# Nanobody variants against a mycobacterial glycosyltransferase

A tryptophan, followed directly by a tyrosine, marks a surface loop of the target, a glycosyltransferase family 1 protein from Mycobacteriaceae. The site also takes in the N-terminus and the end of a helix. The binder was a 119-residue nanobody. All structures and binding effects described here were computed, and none was measured.

Target sequence: MSYDLTVVAADVRDVVGGAGGWLYDRVRAGWKVTVVVPASSDGRPLEILGVRAVAAGAQARSLAADPAALAVPANLLGADPTVRRHVIDALRRGTAEVTIWGDCGSLDVGFSVGPAQYRLSPAARVFKTHALAAAGLGRAAAPVEHFHSRALWYPADGPDLTAIR

Starting nanobody: QVQLVESGGGLVQAGGSLRLSCAASGSTSSNHMMGWYRQAPGKQRELVATIASNGRINYADSVKGRFTISRDNAKNTVYLQMNSLKPEDTAVYYCRHVQGRRTDFSEYWGQGTQVTVSS

Co-folded model of the target and the binder:
Amino acid sequence: MSYDLTVVAADVRDVVGGAGGWLYDRVRAGWKVTVVVPASSDGRPLEILGVRAVAAGAQARSLAADPAALAVPANLLGADPTVRRHVIDALRRGTAEVTIWGDCGSLDVGFSVGPAQYRLSPAARVFKTHALAAAGLGRAAAPVEHFHSRALWYPADGPDLTAIR
Amino acid sequence: QVQLVESGGGLVQAGGSLRLSCAASGSTSSNHMMGWYRQAPGKQRELVATIASNGRINYADSVKGRFTISRDNAKNTVYLQMNSLKPEDTAVYYCRHVQGRRTDFSEYWGQGTQVTVSS
Repeated sequence: MSYDLTVVAADVRDVVGGAGGWLYDRVRAGWKVTVVVPASSDGRPLEILGVRAVAAGAQARSLAADPAALAVPANLLGADPTVRRHVIDALRRGTAEVTIWGDCGSLDVGFSVGPAQYRLSPAARVFKTHALAAAGLGRAAAPVEHFHSRALWYPADGPDLTAIR
Repeated sequence: QVQLVESGGGLVQAGGSLRLSCAASGSTSSNHMMGWYRQAPGKQRELVATIASNGRINYADSVKGRFTISRDNAKNTVYLQMNSLKPEDTAVYYCRHVQGRRTDFSEYWGQGTQVTVSS
């Protein structure tokens, strides 16, 4: 079973700010994390997190690979019909974890995703703080990141995302 | 290795009911998820319902209120009670079992059981 997490995003700063700690800890837990961003993006913040970055020209191939997990920012779902269609299809198939960060209040993906959170490890807080600085965001990492997710199952070692309300 | 055996499919008229069963055997873990998926001719396989060993249940919107998933832990068997069946529920129904750790989990599928709903 492949443990690929594919992240599709338009802005490296948003990836680091919204999900950077979770992505750092996923890599340390053994996931193959790939972040698809525009070719013009500054990759330094993602390098600090230890995630692999690929250019947006590979977006269709990355999505078609049917990863075990898919993560996207809410604003990209609103802005990009192709990304939105892939997320809806993944939710309908029901075999992949789907995770969204950012403001999901107006989005309708046709399936329930619920609020969840991730408490960063101490190392993730440190590395996210450095990645934020490299991205020009100049603030310390908060201890918690917020998501909407549909997790169908929790493995024997427990969930990393915690469902809230 | 986990083996899954589905049963309970068949032909039924619209408005009728069927109960599917999926028995798991082999090296099953107490921490797992089992679920039902379906594939209609010419369509991609889609989620129907899941039940995790911690009791968490999920349904596809298209079946919510009509289908009920349940588990008999003593028999290591998951059931899908399908009520108010519609012709669009016609599909091969597959049982799925997932167990293991976040970075090293195993996935098993049954061979499928046909459900046909006539109008």

Numbering runs sequentially along each chain and follows no antibody scheme. At the start, the nanobody's framework lay against target R92, G94 and T95, CDR1 and CDR2 met the loop bearing W153, and CDR3 reached both that loop and the N-terminus. Each variant was made from, and compared with, the best design so far.

## CDR3 and CDR1 against the target's loops

Checked in silico, G100->Q in CDR3 looked like a large downgrade. The glycine had formed a backbone-to-backbone hydrogen bond with target A156. The variant could not be placed reliably on the target, so no new contacts were available to explain the loss.

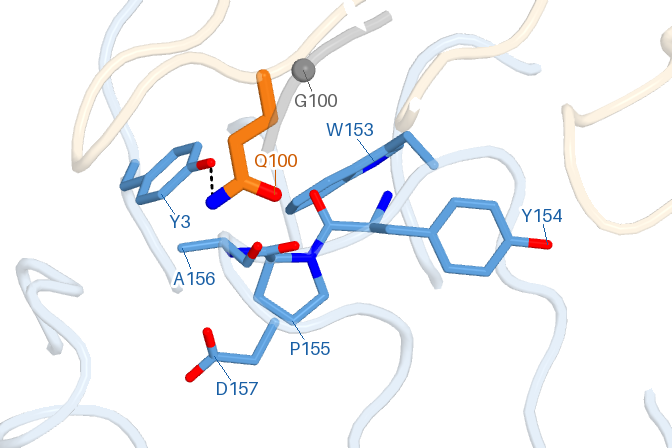
G100->Q near target Y3 and W153 to D157, with the old side chain gray, the new one orange and target residues blue. These views use one predicted model apiece and draw its polar contacts as dashes; a bond that most other predictions lack is treated as absent in the text.

The predicted effect of R96->Y with G100->Y, both in CDR3, was much weaker binding. The arginine had rested against target T95, and the glycine had bonded to A156. Again no dependable pose emerged, and neither tyrosine could be blamed alone.

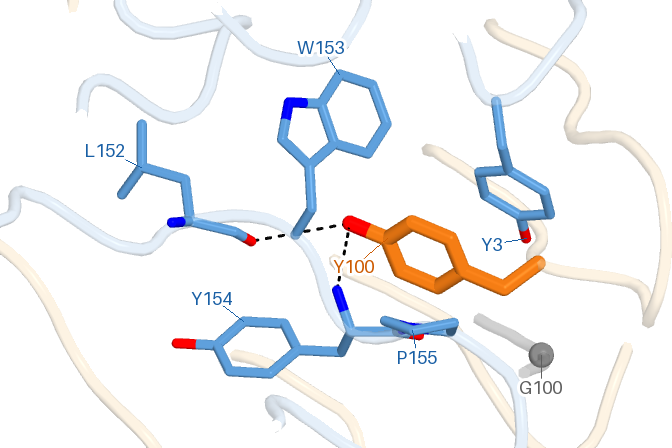
G100->Y beside target Y3 and L152 to P155.

N31->L in CDR1 with R102->T in CDR3 was predicted to weaken binding. Leucine still touched target A156 but could not keep the asparagine's hydrogen bond to the P155 backbone. Threonine bonded to target Y3 and D157, yet gave up the arginine's salt bridge with D157 and its bond to G158. Either polar loss may have mattered, and the starting design was retained.

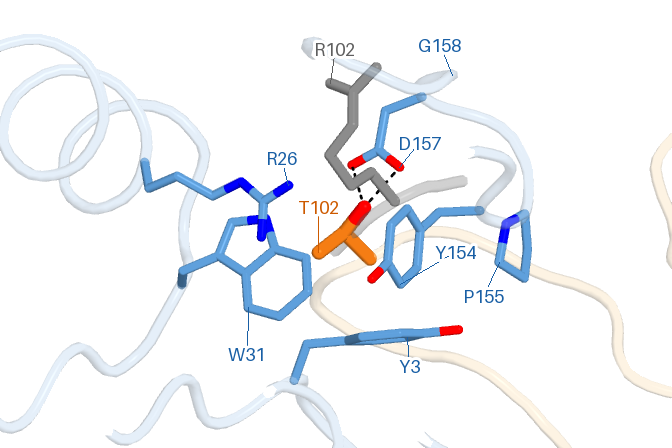
R102->T among target Y3, W31, P155, D157 and G158.

For R96->K alone, the short version was that predicted binding worsened. Lysine kept the charge but made no lasting contact, and both this position and framework Y37 lost their packing on target T95. This suggested that arginine's broad, flat guanidinium group offered something that charge alone did not.

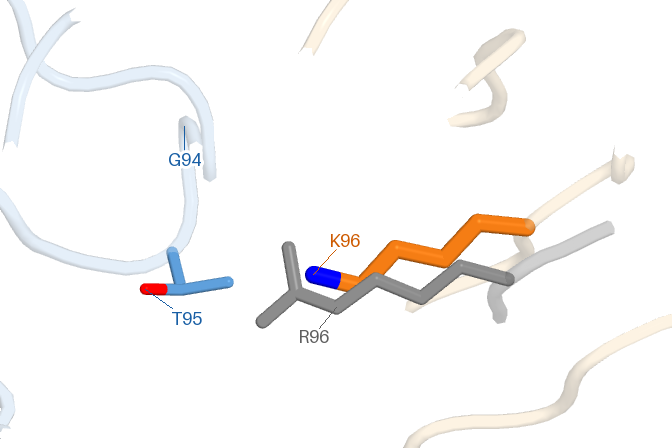
R96->K next to target G94 and T95.

## CDR2, CDR3 and the aromatic pair

In the calculations, N58->D in CDR2 with D104->S in CDR3 appeared to boost binding. Position 58 lost its packing on target L152, while serine kept the backbone hydrogen bond to target Y3. CDR3 shifted its hold: R101 gained a backbone bond to target Y3 and F105 one to M1, as G100 lost its bond to A156. A better fit along the N-terminus may have been responsible, though the swaps were not separated. Both were carried forward.

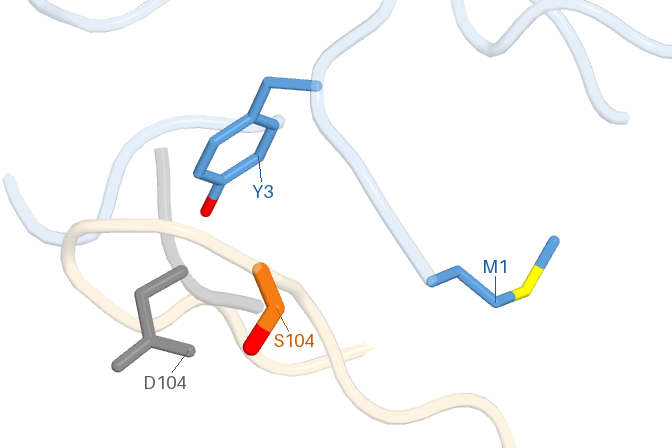
D104->S beside target M1 and Y3.

Tested in silico, G100->F looked like an upgrade. The glycine had by then only grazed target Y3 and A156, whereas phenylalanine packed against Y154. Binder A52, N54 and R56 also closed on that tyrosine, although F105 left it and N31 and M33 left W153. A nonpolar ring plausibly suited this aromatic patch better than glutamine had, though the earlier design also differed at 58 and 104. F100 was kept.

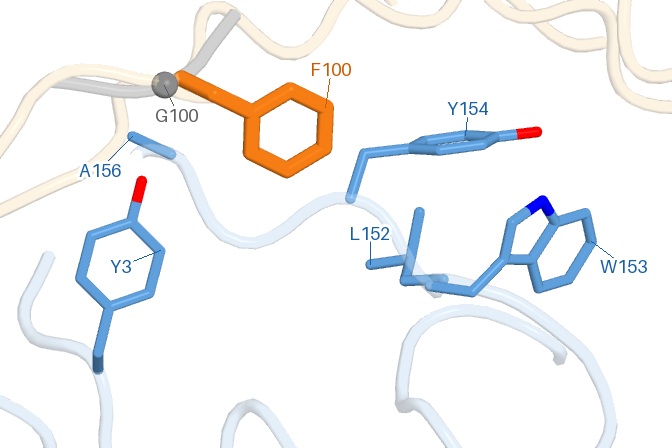
G100->F near target Y3, W153, Y154 and A156.

The computed result of A52->D with S53->R, both in CDR2, was stronger binding. Position 52 moved from target Y154 to W153. The serine had made no stable contact, but arginine hydrogen-bonded to the backbone of target W153, P155 and A156, as befits a long donor facing a loop's carbonyls. Binder M33 regained W153, and R96 bonded to Y154. The arginine's bonds offered an explanation but were not tested alone, and the pair entered the best design so far.

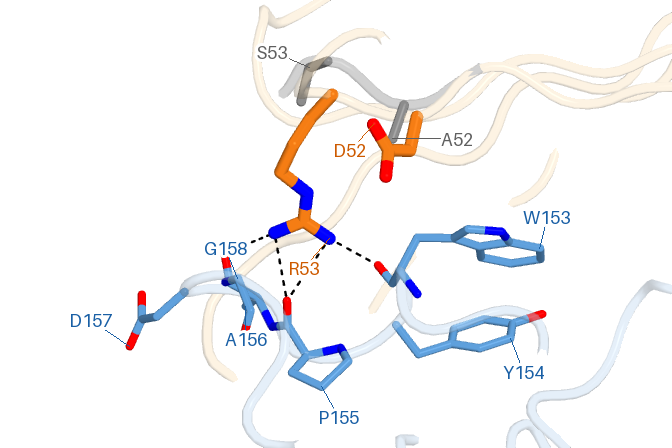
S53->R and A52->D along the target loop from W153 to G158.

## CDR3 along the N-terminus

R101->F with S104->V was predicted to weaken binding severely. Both original residues had hydrogen-bonded to target Y3 through their backbones, and the variant had no trustworthy pose. Such bonds need no particular side chain, so the hydrophobic replacements may have disturbed the shape of CDR3 instead.

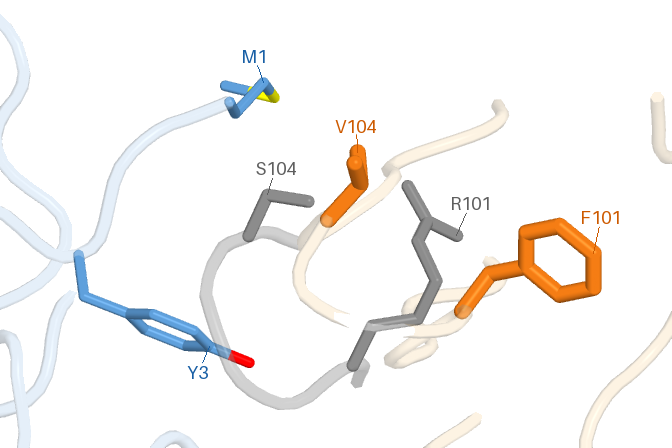
S104->V and R101->F near target M1 and Y3, with the variant laid onto the earlier design's pose.

In short, T103->I with S104->Q made modelled binding far worse. The threonine had only brushed target Y3, while the serine had bonded to it. With no reliable placement, the cause remained open, although this variant too had enlarged position 104.

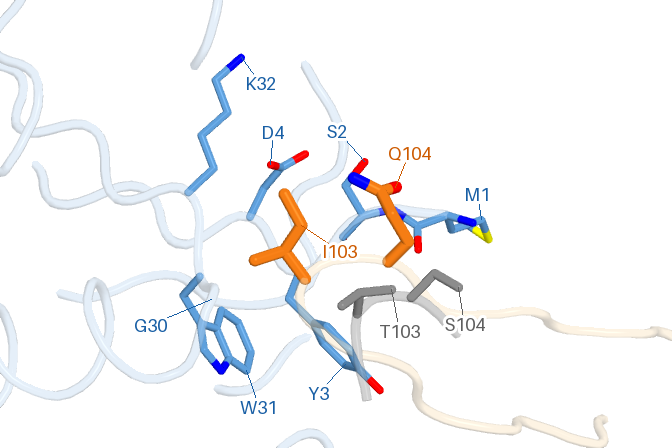
S104->Q and T103->I near target M1 to D4 and G30 to K32, with the variant laid onto the earlier design's pose.

## Around the tryptophan and across the CDRs

In the model, M33->N in CDR1 appeared to compromise binding. Methionine had packed on target W153, whereas the shorter, polar asparagine scarcely reached Y154. Binder D52 also lost W153, and framework E46 lost its salt bridge with target R92. The tryptophan seemed to favor a longer, nonpolar neighbor here, so M33 stayed.

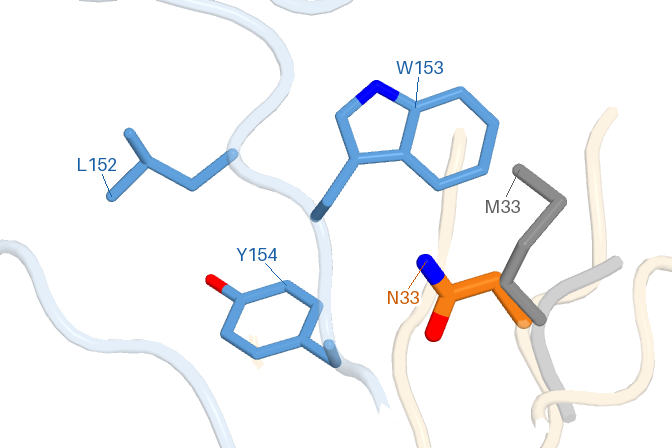
M33->N beside target L152, W153 and Y154.

Checked computationally, R101->K with F105->M in CDR3 looked like a downgrade. Lysine preserved the backbone bond to target Y3. Methionine held on to target M1 and Y3 but lacked the phenylalanine's packing on S2, A68 and Y154, and binder D52 and R53 lost their contacts with W153. The ring may have been needed to span these surfaces, though the lysine could also have contributed.

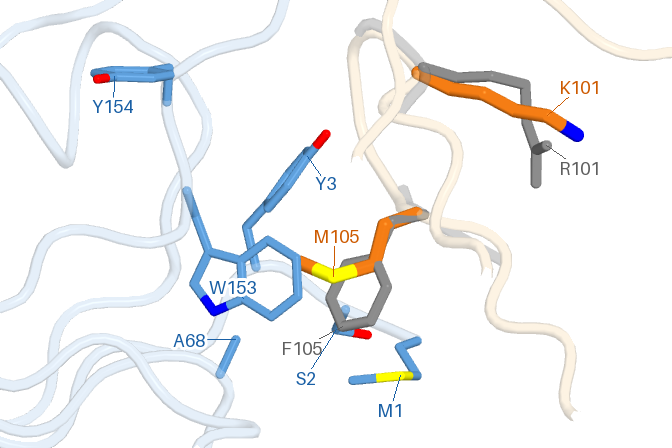
F105->M and R101->K near target M1, S2, Y3, A68, W153 and Y154.

The expected effect of R96->N with R101->S was much weaker binding. Binder R96 had linked target T95 to Y154, and R101 had bonded to Y3. No credible pose was found. Losing R96 had also been costly when it was changed alone, but the serine's share was unknown.

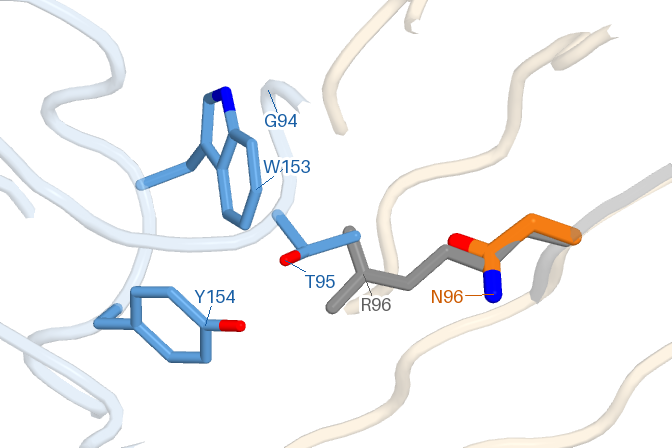
R96->N near target G94, T95, W153 and Y154, with the variant laid onto the earlier design's pose.

D52->I in CDR2 with S104->V in CDR3 was predicted to weaken binding greatly. Isoleucine only skimmed target L152 and W153, where aspartate had packed on the tryptophan, and valine lost the backbone bond to Y3. Binder R53 also lost its bonds to W153 and P155. Both the loop and the N-terminus thus seemed more loosely held, despite the added hydrophobicity.

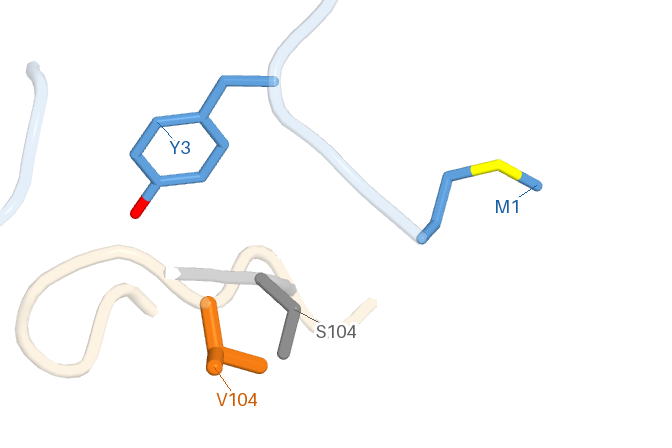
S104->V beside target M1 and Y3.

For Y59->K in CDR2, the upshot was worse predicted binding. The backbone hydrogen bond to target R150 survived, so the direct contact did not explain the result. The effect may have been indirect, since binder M33 and D52 lost W153 and N31 lost its bond to A156, even as D52 and R56 gained contacts with Y154. The tyrosine was retained.

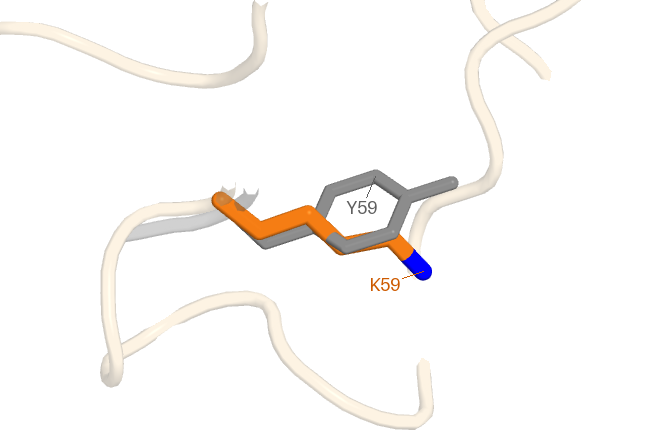
Y59->K, with no target residue close enough to be drawn.

By calculation, N31->D in CDR1 with F100->Y in CDR3 appeared to compromise binding. Aspartate, whose side chain normally cannot donate a hydrogen bond, lost the asparagine's bond to the backbone of target A156. Tyrosine kept the phenylalanine's packing on W153 but not on Y154 or A156. Either swap could have accounted for the decline, and neither was kept.

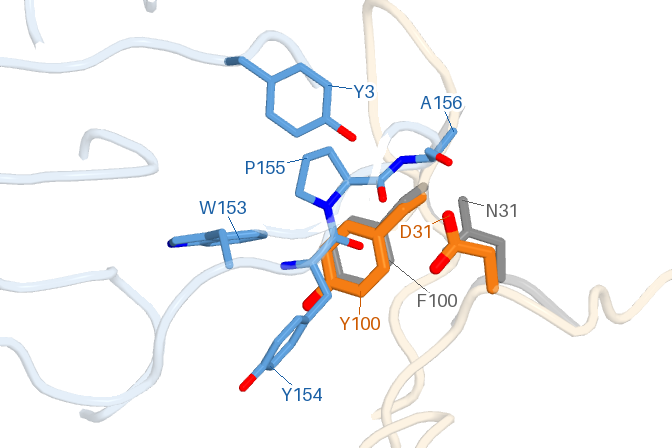
F100->Y and N31->D near target Y3 and W153 to A156.

## The whole interface

The best design overall carried A52->D, S53->R, N58->D, G100->F and D104->S. It was predicted to bind far better than the start, with a confidently modelled interface.

Final nanobody: QVQLVESGGGLVQAGGSLRLSCAASGSTSSNHMMGWYRQAPGKQRELVATIDRNGRIDYADSVKGRFTISRDNAKNTVYLQMNSLKPEDTAVYYCRHVQFRRTSFSEYWGQGTQVTVSS

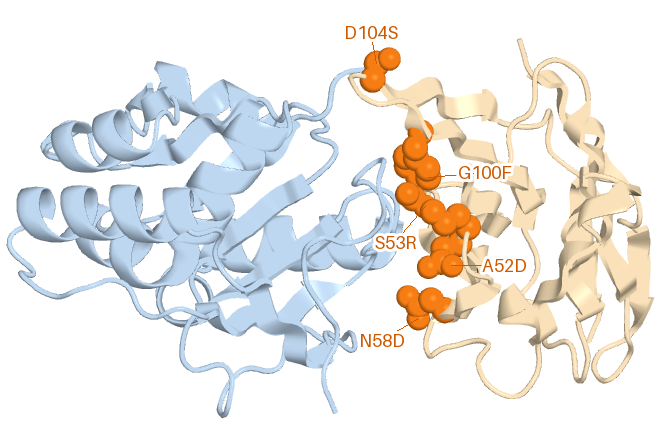
The final complex, with the target pale blue, the binder pale orange and side chains that differ from the start as orange spheres.

The predictions favored surrounding target W153 and Y154 with methionine at binder position 33 and phenylalanine at 100 and 105, with D52 alongside. They also favored hydrogen-bond donors, N31 and R53, facing that loop's backbone, and arginine at 96 bridging target T95 and Y154.

At the target's N-terminus, the preferred arrangement used backbone bonds from binder R101, S104 and F105, with a small polar residue at 104. Framework Y37, L47 and W109 covered target G94 and T95. Binder E46 and D58 formed salt bridges with target R92 and R150, respectively, next to a backbone bond from Y59 to R150.

The predictions argued against lysine at 59 or 96, asparagine at 33 and glutamine at 100. Variants with valine or glutamine at 104, tyrosine at 100, or replacements for N31, R101 or R102 also fared worse, although that evidence came only from paired swaps.